Side-chain replacements in an antibody against an HPr domain-containing protein

The target, an HPr domain-containing protein from Oscillospiraceae: MRKEDIPKGIITNMIKAYIRINDLNDIKTLHEAALSCKYDLVVQSVTKILNPKSLMGIFGLGTKKTVSLVAKYDDKRDFLEKFGDLIST

The starting antibody Fv: VH: QVQLVQSGAEVKKPGASVKVSCKAFGYTFTDQQIHWVRQAPGQGLEWVGWIYPRFDAAKYAQKFQGRVTMTRDTSISTAYMELSRLRSDDTAVYYCARRDQKIRALDIWGQGTMVTVSS VL: DIQMTQSPSSVSASVGDRVTIACRASESVSSSVNWYQQRPGKAPQLLIYAASNLASGVPSRFSGSGSGTDFTLTINSLQPEDFATYYCQQNFDDPWTFGGGTKLEIK

Backbone model:
């Protein structure tokens, strides 16, 4: 398969989940789980796009909110192992 | 009051399978991962894998991939580990342990299930 | 896989002594290291989580420290009930891996 025949991977190789951040412990959980990831991650809020692997990047997230976590990866098991505790119920 | 209770000891022949149960008490079973860790006689601890009951998702250490299956029955708050094509070096005590989501550590352990594989 | 190298493999000490056990990760695990105590014939029990936090009910003579690759467990004023094997464990990435254990014996 030629490189040009594969869509640039944002749409087809992504996991998106809504995560709940209630307190600073949830921010720490998100950050530490993100550090263990070998794949790219983005946290999306209404006003910001943040890198959860960067502590400075995630400080601006705040608490008591639900945000999107997007992974450029397609292995749901690894994603759930790392972030399942934060996924909105 | 929070505890994990495992099924009793098993003696198996090489090539057989074993299924160990782990019943949870005193907490919401679906909220916490269950990890399986084994210990051969006189040896250290070896991680086997986990199941996340809420999602019915499991992941196994590469060494066990293809021989281990982790399942759960949420109606009776019970996790299972089945290990197939047993060989003598699978002789060990098999522990289930709860991974607490807040502290992300194995804070409650079952009593262990001795599985002996001998000809 | 992240390898956890634990030292010493065994130590003999007297009641009242201070004992330090080291654990080294083959790559950075941030602060994602837990410590467990296993008494003879029993299941392991959590002592320390996230490198330095005491688990509920654990006596204050236990402490943990470190980040990155180098971690220690310290037992101040060793008690008779502290005879056990101690394991470090990283939960930073799959597979979760344990150190080889440190057997603590009383003289």
């Amino acid at each position: 398969m030629r490189k040009e025949d594969i869509p640039k991977g944002i749409i087809t190789n992504m996991i998106k989940a809504y995560i709940r951040i209630n307190d600073l412990n949830d921010i720490k959980t998100l950050h530490e789980a993100a550090l263990s990831c070998k794949y790219d991650l983005v946290v999306q809020s209404v006003t910001k796009i943040l890198n959860p692997k960067s502590l400075m990047g995630i400080f601006g997230l705040g608490t008591k909110k639900t945000v999107s976590l997007v992974a450029k990866y397609d292995d749901k098991r690894d994603f759930l192992e790392k972030f399942g505790d934060l996924i909105s119920t | 009051q929070v505890q994990l209770v495992q099924s009793g000891a098993e003696v198996k022949k090489p090539g057989a399978s074993v299924k160990v149960s782990c019943k949870a008490f005193g907490y919401t079973f679906t909220d916490q991962q269950i990890h399986w860790v084994r210990q051969a006689p006189g040896q250290g601890l070896e991680w086997v894998g986990w199941i996340y009951p809420r999602f019915d998702a499991a992941k196994y250490a590469q060494k066990f991939q293809g021989r281990v299956t982790m399942t759960r029955d949420t109606s009776i708050s019970t996790a299972y580990m089945e290990l197939s094509r047993l060989r003598s070096d699978d002789t060990a005590v098999y522990y289930c342990a709860r991974r607490d989501q807040k502290i992300r550590a194995l804070d409650i352990w079952g009593q262990g299930t001795m599985v002996t594989v001998s000809s | 896989d992240i390898q956890m190298t634990q030292s010493p493999s065994s130590v003999s000490a007297s009641v009242g002594d201070r004992v330090t056990i080291a654990c080294r990760a083959s790559e950075s695990v941030s602060s994602s290291v837990n410590w467990y105590q296993q008494r003879p014939g029993k299941a392991p029990q959590l002592l320390i989580y996230a490198a330095s936090n005491l688990a509920s009910g654990v006596p204050s003579r236990f402490s943990g420290s470190g980040s990155g690759t180098d971690f220690t467990l310290t037992i101040n004023s060793l008690q008779p009930e502290d005879f056990a094997t101690y394991y470090c464990q990283q939960n930073f990435d799959d597979p979760w891996t344990f150190g080889g254990g440190t057997k603590l014996e009383i003289k």

The site is largely helical and rich in acidic residues. It spans two stretches of the target, Asp23 to Ser36 and Arg77 to Thr89. All structures and outcomes here come from computation, and none from experiment.

Antibody residues are marked heavy-chain or light-chain and numbered sequentially along each chain. Each step is compared with the parent, the best design up to that point.

1. Does serine in place of heavy-chain Gln101, which rests against target Asp85 from CDR-H3, make the antibody bind better? Result: Yes, predicted binding goes up, and this variant becomes the parent. Serine still lies against Asp85, while heavy-chain Tyr52 and Arg104 gain hydrogen bonds to the target backbone at Gly84 and Lys82, respectively. The smaller side chain may let its neighbours settle closer.

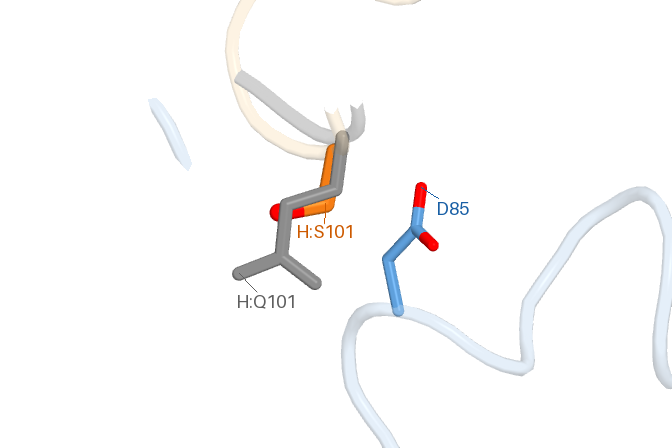
Serine (orange) in place of heavy-chain Gln101 (gray), with target Asp85 (blue). Here and below, any dashes link polar atoms that lie close in one sampled model; the text follows the consensus of the predictions, so the two can differ.

2. Light-chain Phe92, in CDR-L3, lies against target Leu35 and Ser36, and its backbone hydrogen-bonds to Ser36. Does asparagine in its place strengthen the antibody's hold? Result: No, predicted binding gets far weaker, and the parent stays. The variant cannot be placed reliably on the target. A small polar amide probably cannot cover Leu35 as the ring does.

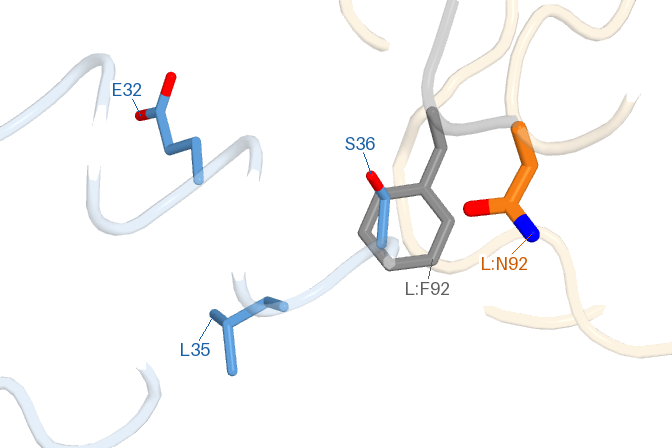
Asparagine in place of light-chain Phe92, with target Glu32, Leu35 and Ser36.

3. Heavy-chain Tyr52, in CDR-H2, covers target Gly84 and hydrogen-bonds to the Asp85 side chain and the backbone of both residues. Does asparagine in its place make a weaker binder? Result: Yes, a far weaker one is predicted, so the parent stays. No dependable binding arrangement emerges. Glycine leaves the target backbone exposed, and asparagine is probably too short to cover it and reach the same partners.

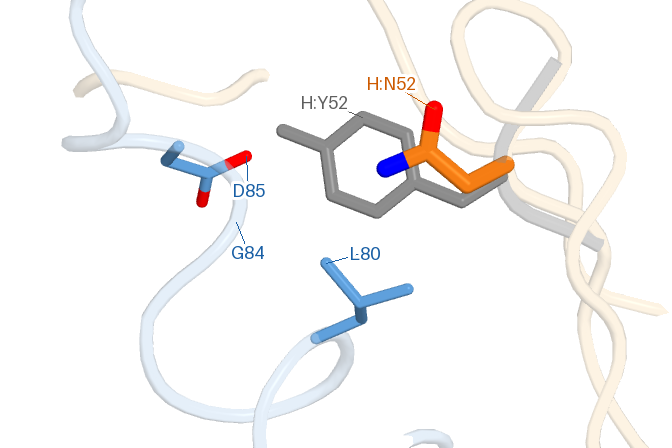
Asparagine in place of heavy-chain Tyr52, with target Leu80, Gly84 and Asp85.

4. Consider three light-chain replacements: lysine in place of Ser30, glycine in place of Ser32 and leucine in place of Phe92. In CDR-L1, Ser30 hydrogen-bonds to target Glu32 and Ser32 grazes it, while Phe92 covers target Leu35 and Ser36. Does the target get a stronger partner? Result: No, a far weaker one is predicted, and we keep the parent. The modelled complex is too uncertain to interpret. Losing the ring is a plausible cause, given step 2, but the effects cannot be separated.

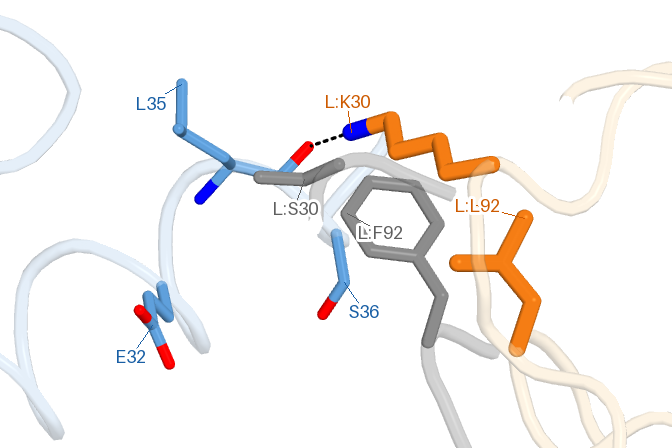
Leucine in place of light-chain Phe92 and lysine in place of light-chain Ser30, with target Glu32, Leu35 and Ser36.

5. Now take tyrosine in place of heavy-chain Trp50, lysine in place of light-chain Ser30 and tryptophan in place of light-chain Asp93. Trp50 leans on target Arg77 and Glu81, Ser30 hydrogen-bonds to target Glu32, and Asp93 pairs with target Lys82 while sitting near Asp78. Does binding improve? Result: No, predicted binding is far worse, and the parent stands. The antibody's position is unresolved. A lost salt bridge, altered packing or the lysine shared with step 4 could each contribute.

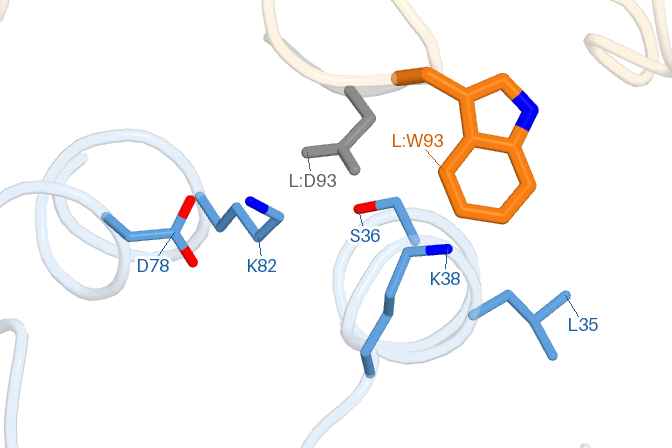
Tryptophan in place of light-chain Asp93, with target Leu35, Ser36, Lys38, Asp78 and Lys82.

6. Does arginine in place of heavy-chain Ala57, a CDR-H2 residue that just brushes target Leu80, strengthen the hold? Result: No, computed binding gets far weaker, so alanine stays. There is no trustworthy placement to inspect. Arginine may be too bulky here, or be repelled by target Arg77 despite the site's overall acidity.

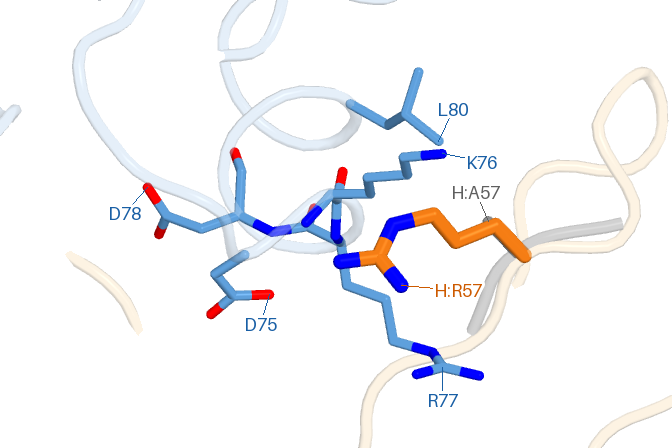
Arginine in place of heavy-chain Ala57, laid onto the parent's pose, with target Lys76, Arg77, Asp78 and Leu80.

7. Next come arginine in place of heavy-chain Lys102, arginine in place of light-chain Ser32 and tyrosine in place of light-chain Trp96. Lys102 skims target Asn25 and Thr29, Ser32 grazes target Glu32, and Trp96 hydrogen-bonds to target Glu81. Is this a weaker binder? Result: No, it is predicted to be far stronger, and all three replacements enter the parent. Heavy-chain Arg102 forms salt bridges with target Asp23 and Asp26, lies against Asn25 and hydrogen-bonds to it through its own backbone. Light-chain Arg32 pairs with target Glu32, and light-chain Tyr96 both bonds to and rests on target Glu81. Heavy-chain Trp50 and Lys59 also gain bonds to Glu81, though the losses include heavy-chain Arg104's bridge to target Asp85. Better pairing with the target's acids probably helps, but no single replacement can take the credit.

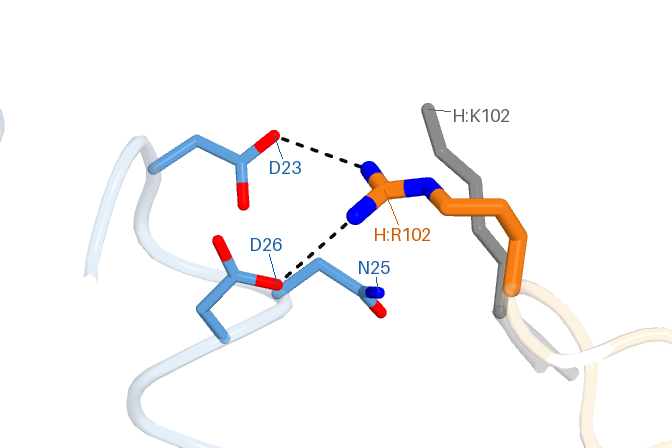
Arginine in place of heavy-chain Lys102, with target Asp23, Asn25 and Asp26.

8. Light-chain Asp94, in CDR-L3, touches target Glu81 and lies near Asp78. Does serine in its place give the target a stronger partner? Result: Yes, a stronger one is predicted, and it becomes the parent. Serine hydrogen-bonds to Glu81. The likely benefit is that a neutral hydroxyl offers a bond where a carboxylate faced two like charges.

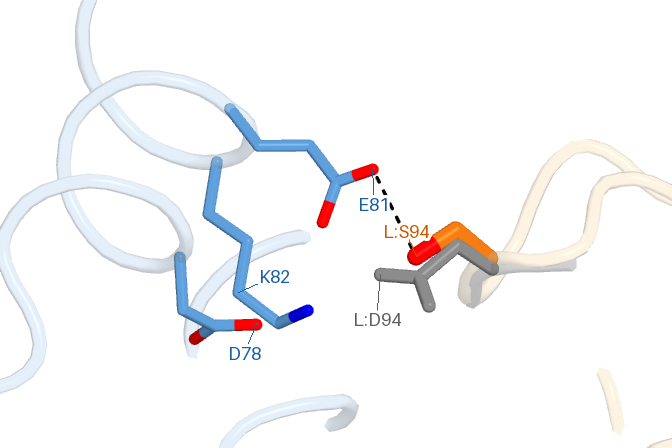
Serine in place of light-chain Asp94, with target Asp78, Glu81 and Lys82.

9. Heavy-chain Arg54, in CDR-H2, hydrogen-bonds to the target backbone at Ile87 and Ser88. Does lysine in its place improve binding? Result: No, predicted binding stays about the same, and the parent is retained. Lysine loses those bonds and only grazes target Gly84. Such loop contacts may add little because water can satisfy the same groups.

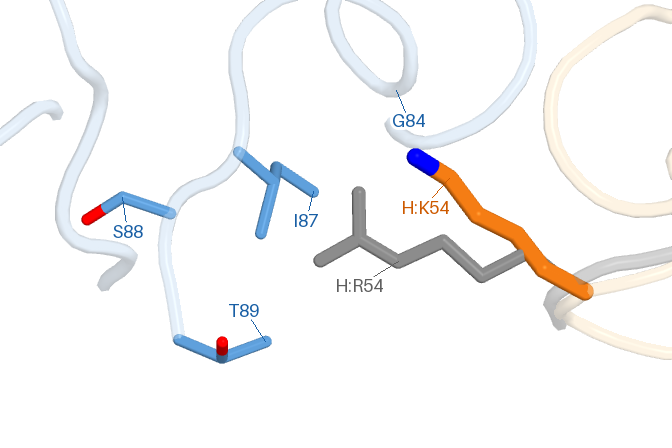
Lysine in place of heavy-chain Arg54, with target Gly84, Ile87, Ser88 and Thr89.

10. Take three heavy-chain replacements: threonine in place of Gln33, tryptophan in place of Tyr52 and asparagine in place of Lys59. Gln33 brushes target Glu81, Tyr52 bonds to target Gly84 and Asp85, and Lys59 bridges target Asp78 and Glu81. Do they strengthen the hold? Result: No, predicted binding gets weaker, and the parent stays. Threonine makes no lasting contact. Tryptophan covers target Leu80 and Gly84 without tyrosine's hydrogen bonds, while asparagine touches target Arg77 and hydrogen-bonds to Glu81. Heavy-chain Arg54 and Phe55 also lose contacts. Together, the lost hydrogen bonds and salt bridges probably outweigh the new packing.

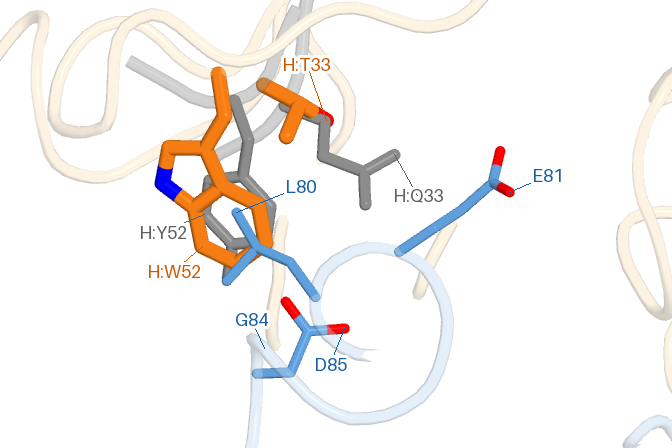
Tryptophan in place of heavy-chain Tyr52 and threonine in place of heavy-chain Gln33, with target Leu80, Glu81, Gly84 and Asp85.

11. Suppose we have glutamine in place of heavy-chain Arg99, leucine in place of heavy-chain Arg102 and glutamine in place of light-chain Arg32. The first arginine pairs with target Asp85, the second with Asp23 and Asp26, and the third with Glu32. Is the binder weaker? Result: Yes, it is predicted to be weaker, so we keep the parent. Neither new heavy-chain residue holds a contact, although light-chain Gln32 hydrogen-bonds to target Glu32 and heavy-chain Arg104 regains its bridge to target Asp85. Removing positive charges opposite these acids is the likely cost.

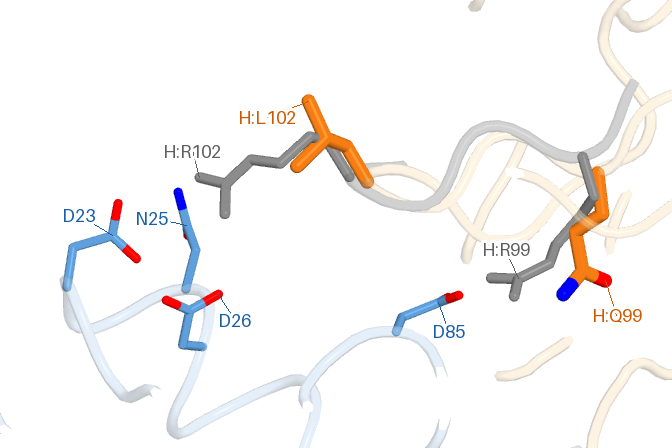
Leucine in place of heavy-chain Arg102 and glutamine in place of heavy-chain Arg99, with target Asp23, Asn25, Asp26 and Asp85.

12. Light-chain Arg32 lies along target Glu32 in a salt bridge. Does serine in its place give the target a stronger partner? Result: No, an equivalent one is predicted, and arginine stays. Serine hardly reaches Glu32, but light-chain Ser30 hydrogen-bonds to it, and heavy-chain Arg104 regains bonds to target Lys82 and Asp85. These may compensate. Arg32 therefore looks dispensable, suggesting that the other replacements matter more in steps 7 and 11.

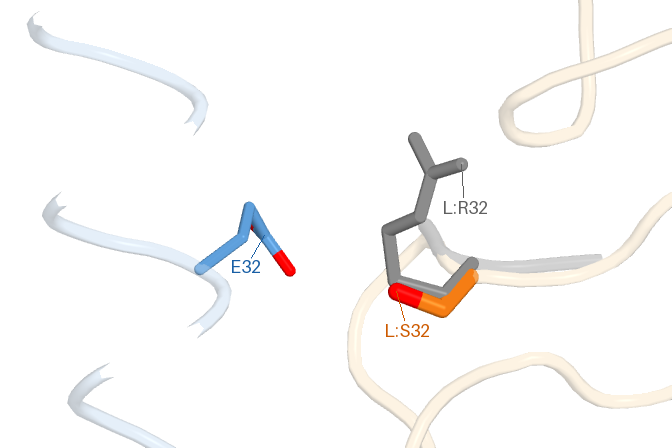
Serine in place of light-chain Arg32, with target Glu32.

13. Does aspartate in place of light-chain Glu27, a CDR-L1 residue without a persistent target contact, improve binding? Result: No, predicted binding stays about the same, and the parent is unchanged. Aspartate does not engage the target either, which probably explains why shortening the side chain matters so little.

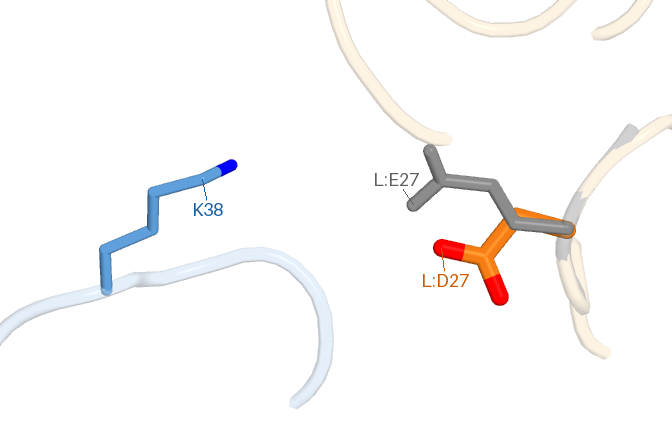
Aspartate in place of light-chain Glu27, with target Lys38.

14. Does aspartate in place of light-chain Phe92, which still covers target Leu35 and Ser36, strengthen the hold? Result: No, modelled binding gets weaker, and phenylalanine stays. Aspartate finds no stable partner, and heavy-chain Arg102 loses its contacts with target Asp23 and Asn25. As in step 2, a small polar group seems a poor substitute for a hydrophobic ring.

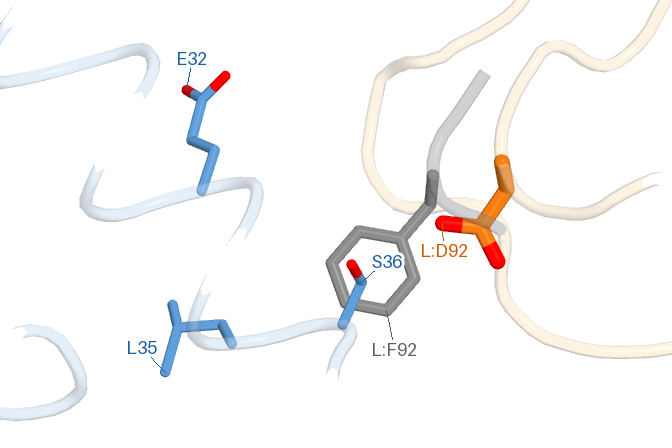
Aspartate in place of light-chain Phe92, with target Glu32, Leu35 and Ser36.

15. Consider serine in place of heavy-chain Gln33, asparagine in place of heavy-chain Lys59 and arginine in place of light-chain Asp93. Gln33 grazes target Glu81, and Lys59 bridges target Asp78 and Glu81. Asp93 sits near both acids, touches target Ser36 and pairs with Lys82. Is this a weaker binder? Result: Yes, a far weaker one is predicted, and the parent stands. Serine holds no contact, asparagine only brushes Glu81, and arginine presses against the like-charged target Lys38. Lost salt bridges and new repulsion probably combine, in unknown shares.

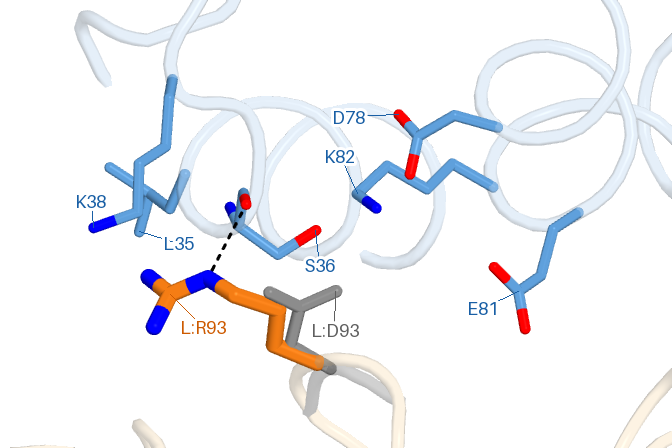
Arginine in place of light-chain Asp93, with target Ser36, Lys38, Asp78, Glu81 and Lys82.

The best design overall is the variant from step 8, predicted to bind far better than the start, with a confidently modelled interface. It carries heavy-chain Ser101 and Arg102, and light-chain Arg32, Ser94 and Tyr96.

Its sequence: VH: QVQLVQSGAEVKKPGASVKVSCKAFGYTFTDQQIHWVRQAPGQGLEWVGWIYPRFDAAKYAQKFQGRVTMTRDTSISTAYMELSRLRSDDTAVYYCARRDSRIRALDIWGQGTMVTVSS VL: DIQMTQSPSSVSASVGDRVTIACRASESVSSRVNWYQQRPGKAPQLLIYAASNLASGVPSRFSGSGSGTDFTLTINSLQPEDFATYYCQQNFDSPYTFGGGTKLEIK

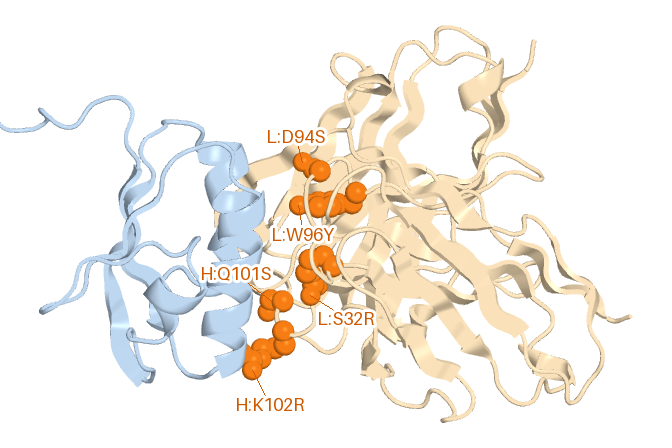
The whole final complex, with the target pale blue, the antibody pale orange and the side chains that differ from the start as orange spheres.

So what does this target want? The predictions favor aromatic rings at heavy-chain 52, where tyrosine covers target Gly84 and bonds to Asp85, and at light-chain 92, where phenylalanine covers target Leu35 and Ser36. They favor small serines at heavy-chain 101 and light-chain 94, beside the target's acids.

On evidence from grouped replacements, they also favor matched charges: heavy-chain Lys59, Arg99 and Arg102 facing target carboxylates, and light-chain Asp93 facing target Lys82. Heavy-chain Trp50 and light-chain Tyr96 supply packing and hydrogen bonds around target Glu81, though neither is tested alone. Heavy-chain 54 and light-chain 27 and 32 tolerate the single replacements tried.

The predictions argue against small polar residues in place of the rings at heavy-chain 52 and light-chain 92, an acid at light-chain 94, and arginine at heavy-chain 57 or, less certainly, light-chain 93. Even on this acidic site, a positive charge appears useful only where it has room and a partner within reach.